Biochemist: The target is a UPF0033 domain-containing protein from Bacillota, and the binder is a nanobody.

Target sequence: MKEVDARGLSCPEPLMLTAEALKKFKEPVKVLVTEPHQKMNVEKYARDHGRKAASSETEDGFAVMIE

Starting nanobody: EVQLVESGGGVVQPGGSLRLSCAASGFTFRNDFLHWVRQAPGKGPEWVSSIIPSGDLTLYADSVKGRFTISRDNSKNTLYLQMNSLRPEDTALYYCARVRMLYTDGNLAASPIEYSSQGTLVTVSS

Backbone model:
Amino acid sequence: MKEVDARGLSCPEPLMLTAEALKKFKEPVKVLVTEPHQKMNVEKYARDHGRKAASSETEDGFAVMIE
Amino acid sequence: EVQLVESGGGVVQPGGSLRLSCAASGFTFRNDFLHWVRQAPGKGPEWVSSIIPSGDLTLYADSVKGRFTISRDNSKNTLYLQMNSLRPEDTALYYCARVRMLYTDGNLAASPIEYSSQGTLVTVSS
């Protein structure tokens, strides 16, 4: 599983990293973000591009699992 | 020496257009996220637009969406911002910035953001 560490980044960096990761990697990707709106944006981006997405809370934010 | 150099600013009337350029010196844009940021007099920095390395994703602040178009030409190491339907509130010093993608053992992360040093002034007034 590939990991995208976007914790501590500001809009729009988490989404931009996610977009590039999905372009470069076909395997499942885990995206780490800090804020709820970042999680929502990442989930929406993944789903709009034909990938399944699910998220969970972490100690320092959220993890979005993209398959 | 590594630098980002902007150009294309000027004075224009409301409703006018300008195209800003940002050229890399001392490096190439190949794997960089690129940004336009502006700072109006007496205000803090405001993010304007961003583009990923391939150019396939472009993002805009709500205040400029539909009026500004970001693009890049990686062969020329140049970032562009086409600004249409300019308004007085677009008056600002415009900077470009880059963030490098970092690949480590199956992980993707971002470098610290690197801003241009000078900026290019855009003044929109009647």
């Amino acid at each position: 599983m590939k990991e995208v560490d976007a914790r501590g980044l500001s809009c729009p960096e988490p989404l931009m990293l996610t977009a590039e990761a999905l372009k470069k990697f076909k395997e499942p990707v885990k995206v780490l973000v800090t804020e709820p709106h970042q999680k929502m944006n990442v989930e929406k981006y993944a789903r709009d591009h034909g990938r399944k997405a699910a998220s969970s809370e972490t100690e320092d934010g959220f993890a979005v699992m993209i398959e | 020496e590594v630098q980002l150099v902007e150009s294309g600013g000027g004075v224009v009337q409301p409703g006018g257009s300008l195209r800003l350029s940002c050229a890399a010196s001392g490096f190439t844009f190949r794997n960089d996220f690129l940004h336009w940021v502006r700072q109006a007099p007496g205000k803090g920095p405001e993010w304007v637009s961003s583009i990923i390395p391939s150019g396939d994703l472009t993002l805009y602040a709500d205040s400029v969406k539909g009026r500004f178009t970001i693009s890049r030409d990686n062969s020329k190491n140049t970032l562009y911002l086409q600004m249409n339907s300019l308004r007085p509130e677009d008056t600002a010093l415009y900077y470009c910035a880059r963030v490098r993608m970092l690949y480590t053992d199956g992980n993707l992360a971002a470098s610290p953001i690197e801003y241009s040093s000078q900026g290019t002034l855009v003044t929109v007034s009647s």

What is the site like?

Structural biologist: It combines a helical surface, where the target's nonpolar L15, M16 and L17 lie among charged E13, E20 and K23, with a strand running from K2 to D5. Numbering is sequential along each chain, without an antibody scheme. All structures and effects on binding here are computed predictions, not measurements.

Biochemist: Is the nanobody with S54D/A109R a poorer binder than the starting design?

Structural biologist: No, it is predicted to be a better one, and both changes carry forward. In CDR2, S54 simply rests against the target's K23, whereas D54 adds a salt bridge, despite the like charge of target E20 nearby. In CDR3, A109 hardly reaches the target, while R109 pairs with its D5, though close to its R7. The new charge pairs probably outweigh the repulsions, but neither change can be credited alone.

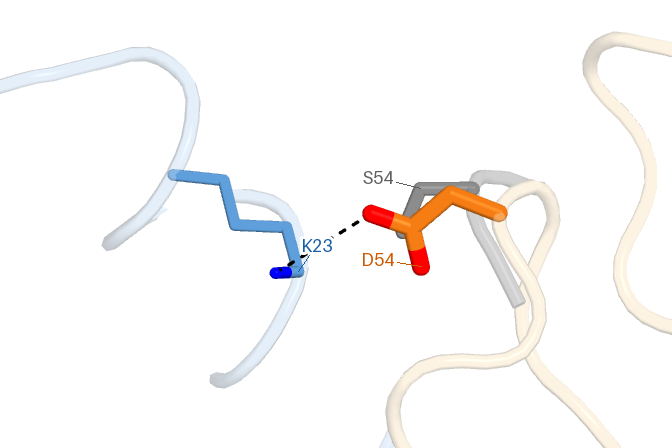
S54D beside target K23, with the old side chain gray, the new one orange and target residues blue. These views use one predicted model apiece and draw its polar contacts as dashes; only those that persist from model to model count as bonds in the text.

Biochemist: How does F33Q/D54W look for binding?

Structural biologist: Poor; predicted binding deteriorates sharply from the best design so far. F33, in CDR1, lies across the target's M16, L17 and E20. Glutamine would replace that ring with a polar group, and tryptophan at 54 cannot form the salt bridge to target K23. No reliable bound structure emerges, so these explanations are inferences.

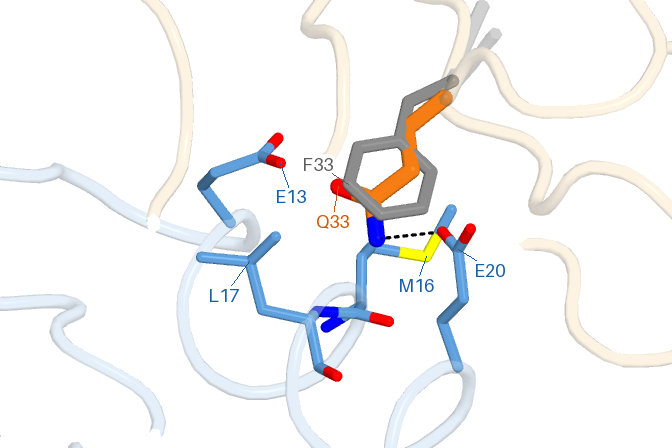
F33Q with target E13, M16, L17 and E20.

Biochemist: Is binding impaired by F33K/L108W?

Structural biologist: Yes, severely, in the prediction. L108, in CDR3, tucks against the target's V4, L17 and A21 while its backbone hydrogen-bonds to target E3 and D5. Tryptophan may be too large there, and lysine at 33 brings charge to a largely nonpolar patch. The variant's placement is too uncertain to describe new contacts.

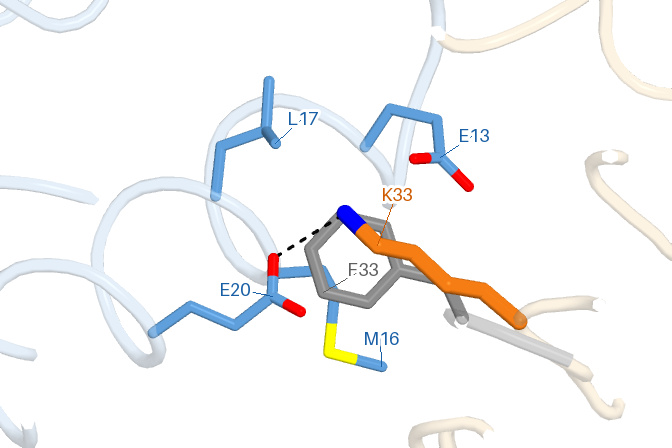
F33K alongside target E13, M16, L17 and E20.

Biochemist: In what direction, if any, would F33W/M101K move binding?

Structural biologist: Far downward, as modelled, with no dependable arrangement of the complex. Tryptophan keeps position 33 aromatic but may not fit where phenylalanine does. M101, in CDR3, leans on the target's E20, so lysine could in principle pair with that acid, but any such benefit fails to rescue the combination.

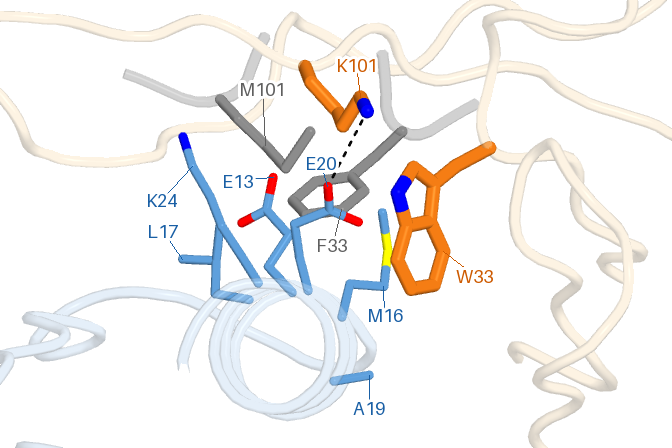
F33W/M101K with target residues including M16, L17, E20 and K24.

Biochemist: How does S50L/V99H stack up against the best design so far?

Structural biologist: Behind it in predicted binding. At the edge of CDR2, leucine keeps serine's contact with the target's M16 and also reaches its P12. In CDR3, V99 touches target E13, whereas histidine meets M16 instead. The nanobody's H35 meanwhile loses its own contact with M16, suggesting that the larger side chains crowd an already occupied space.

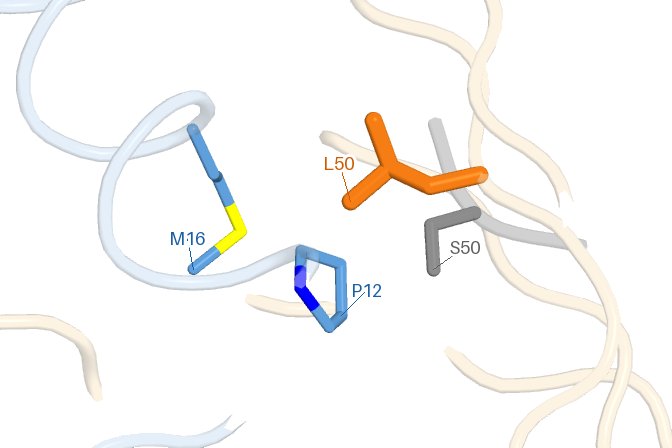
S50L near target P12 and M16.

Biochemist: Is F33Y/I52R expected to enhance or reduce affinity?

Structural biologist: It is expected to reduce it greatly. The nanobody's F33 and I52 both touch the target's M16, and I52, in CDR2, also meets its K23. A hydroxyl and a positive charge may be unwelcome around that methionine, and arginine could repel the lysine, though there is no trustworthy bound structure to check this against.

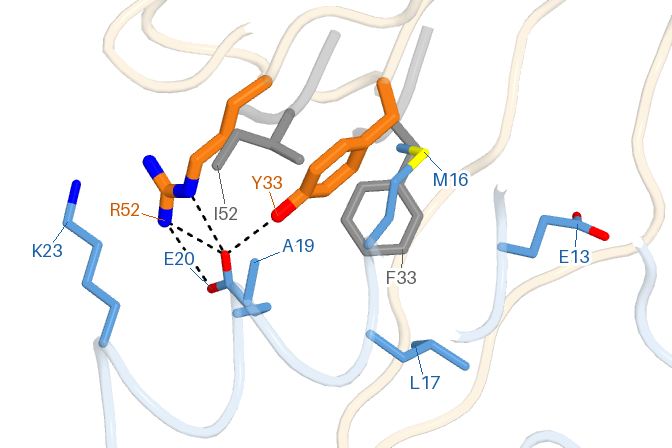
F33Y/I52R with target residues including M16, L17, E20 and K23.

Biochemist: Is the M101I variant a poorer binder than the best design so far?

Structural biologist: No, it is computed to bind better, and the change is kept. Both side chains lie against the target's E20, so the contacts don't explain the gain. Isoleucine is less flexible than methionine and might lose less freedom on binding.

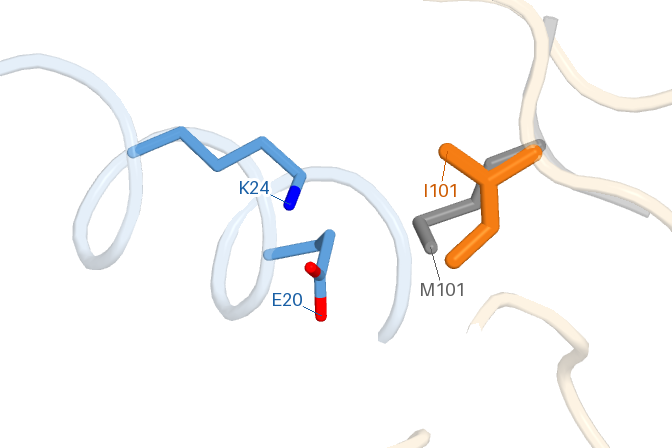
M101I beside target E20 and K24.

Biochemist: How does I51W/L59F look for binding?

Structural biologist: Poor; modelled binding falls a long way. L59, just past CDR2, covers the target's P12, L15 and M16, but phenylalanine retains only L15. Position 51 just grazes target M16 with either residue. Other contacts rearrange: the nanobody's Y103 gains a hydrogen bond to target E20, while its P53 loses touch with that residue. The added bulk may shift how the nanobody sits.

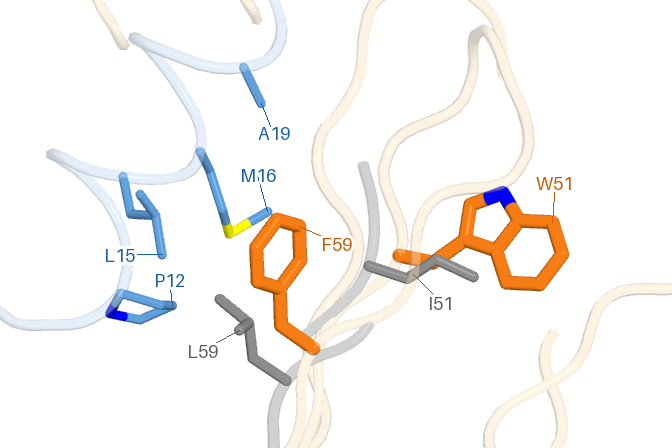
I51W/L59F with target P12, L15, M16 and A19.

Biochemist: Is binding impaired by L34M/N107V?

Structural biologist: Not at all; it is predicted to be greatly enhanced, and both changes are retained. In CDR3, N107 contacts the target's E3, while valine spans E3 and D5, and the salt bridge from nanobody R109 to D5 reappears. Valine favors an extended backbone, which may suit pairing with the target strand. Position 34 scarcely meets target M16 before or after, but methionine could act through the nanobody's core, so the credit stays with the pair.

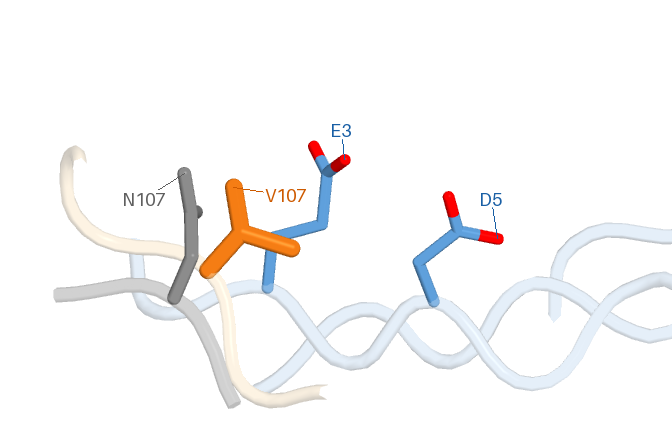
N107V next to target E3 and D5.

Biochemist: Which way, if any, would F33K/L57M move binding?

Structural biologist: Steeply downward, by prediction. K33 forms a salt bridge with the target's E13 and still touches M16, but gives up the ring's contacts with L17 and E20. In CDR2, M57 adds target L15 and A19 to leucine's contact with Y45. The nanobody's H35, however, no longer rests on target E13 and M16. The new contacts apparently cannot make up for the disturbed central packing.

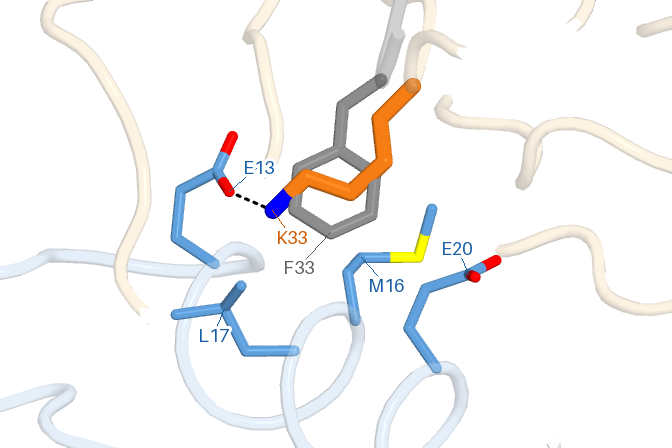
F33K shown with target E13, M16, L17 and E20.

Biochemist: How does G106L/R109P compare with the best design so far?

Structural biologist: Far behind it in computed binding. Leucine at 106 makes fuller contact with the target's E3 than glycine does, but proline at 109 loses the salt bridge to target D5 and finds no lasting partner. The nanobody's I101 and Y103 also lose their packing against target E20 and F25, respectively. Removing glycine and adding proline both restrict the backbone, so either could distort CDR3.

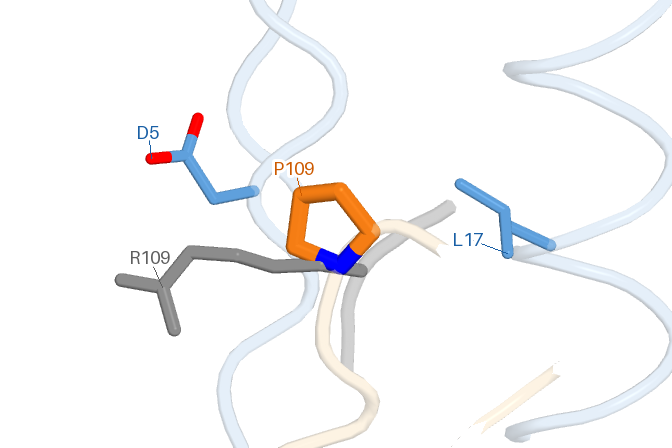
R109P with target D5 and L17.

Biochemist: Is L108N expected to be affinity-enhancing or affinity-reducing?

Structural biologist: Expected to be strongly reducing. Asparagine keeps the backbone hydrogen bonds to the target's E3 and D5, and the contact with V4, but loses L17 and A21. This lone change makes the side chain polar at a similar size, which suggests that strand pairing is not enough without leucine's hydrophobic contact with the helix.

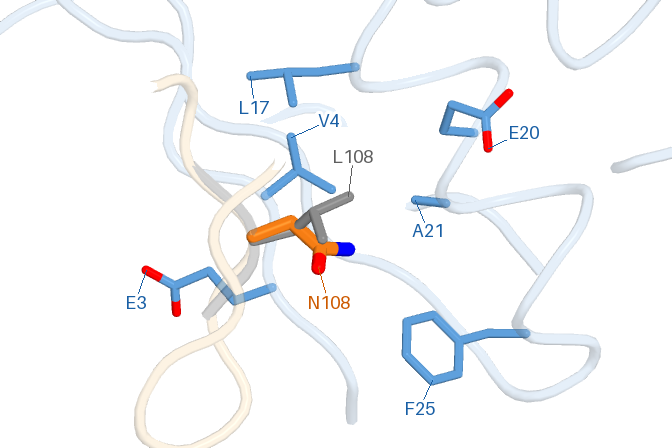
L108N among target residues including V4, L17 and A21.

Biochemist: Is the I52H variant a poorer binder than the best design so far?

Structural biologist: Yes, a much poorer one in the prediction. Histidine stays against the target's K23 and gains a hydrogen bond to E20, but loses isoleucine's contact with M16. The nanobody's H35 also comes off M16, and its F33 off E20. A hydrogen bond seems a poor trade for close nonpolar packing around the methionine.

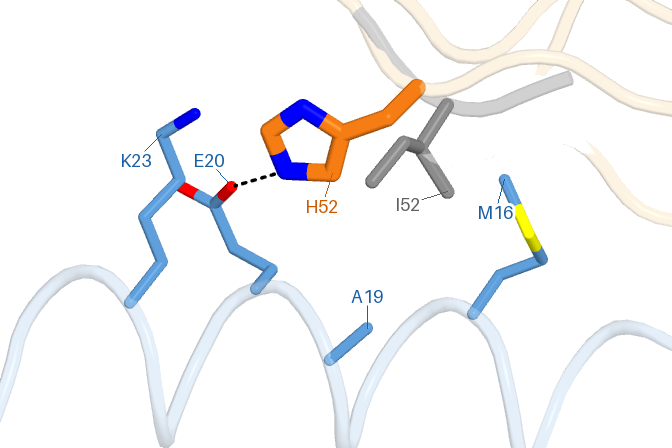
I52H with target M16, A19, E20 and K23.

Biochemist: How does I101T look for binding?

Structural biologist: Unremarkable, with predicted binding about unchanged, so I101 stays. Isoleucine rests on the target's E20, while the smaller threonine only brushes L17 and E20. Elsewhere, the nanobody's G106 gains a backbone hydrogen bond to target E3, and its D54 is no longer close to the like charge of E20. These shifts may offset the lost packing, or that packing may matter little.

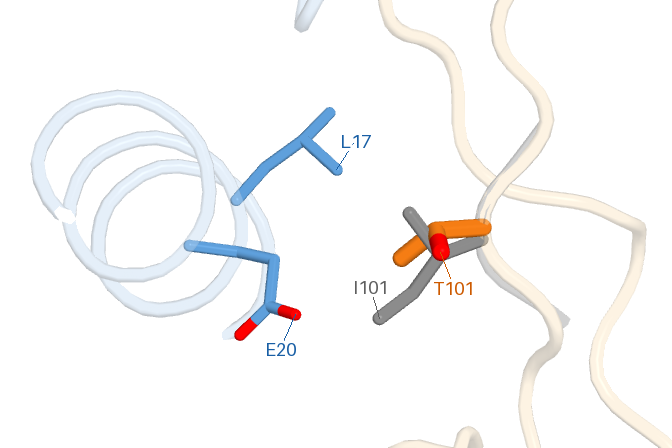
I101T near target L17 and E20.

Biochemist: Is binding impaired by L108R?

Structural biologist: Yes, it is predicted to be badly impaired, and the nanobody cannot be placed with confidence. Arginine would bring a long, charged side chain to the patch that leucine covers, formed by the target's V4, L17 and A21. As with asparagine, the likely problem is polarity in a hydrophobic spot.

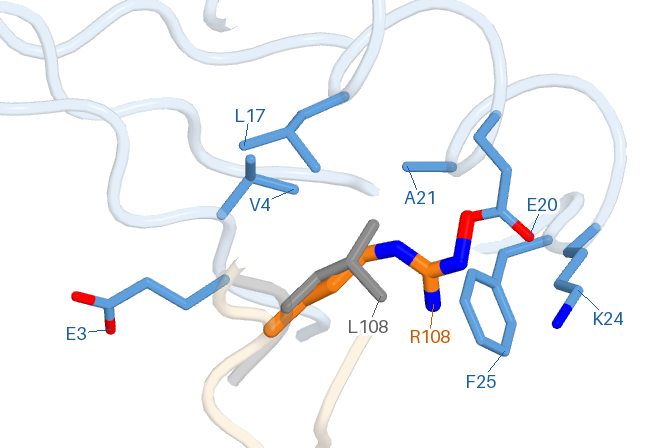
L108R with target residues including V4, L17, E20 and A21.

Biochemist: In what direction, if any, would G106D/R109K move binding?

Structural biologist: Neither; modelled binding stays roughly put, and the changes are not kept. Where glycine only skims the target's E3, D106 makes a backbone hydrogen bond to it and a salt bridge to target K2. K109 touches target D5 but lacks arginine's salt bridge, and the nanobody's V107 loses contact with D5. A gain at one end of the strand may cancel a loss at the other.

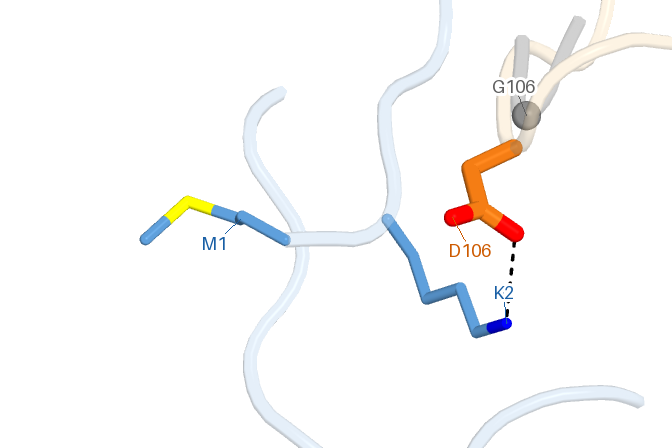
G106D beside target M1 and K2.

Biochemist: Which design is best overall?

Structural biologist: The one carrying L34M/S54D/M101I/N107V/A109R. It is predicted to bind far better than the starting design, with a confidently modelled interface.

Its sequence: EVQLVESGGGVVQPGGSLRLSCAASGFTFRNDFMHWVRQAPGKGPEWVSSIIPDGDLTLYADSVKGRFTISRDNSKNTLYLQMNSLRPEDTALYYCARVRILYTDGVLRASPIEYSSQGTLVTVSS

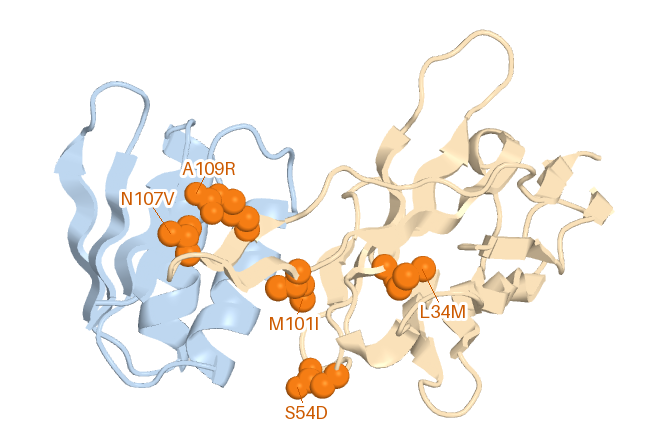
The whole final complex, with the target pale blue, the nanobody pale orange and side chains that differ from the start as orange spheres.

Biochemist: So what does this target want from a binder?

Structural biologist: The predictions favor closely fitted nonpolar side chains on the helix. The clearest cases, each changed alone, are the nanobody's L108 against target V4, L17 and A21, and its I52 against target M16. Phenylalanine at 33 probably belongs with them: every design replacing it fares far worse, although each carries a second change.

They also favor a CDR3 backbone paired with the target strand, valine at 107 together with methionine at 34, and complementary charges at the rim, with D54 facing target K23 and R109 facing target D5. Position 101 is more forgiving, with isoleucine ahead of methionine and threonine about level with isoleucine.

They argue against polar or charged replacements at 52 and 108 and, less certainly because the changes are paired, against extra bulk around target M16 or a more constrained backbone at 106 and 109. A new salt bridge or hydrogen bond is not expected to help if it costs the central hydrophobic packing.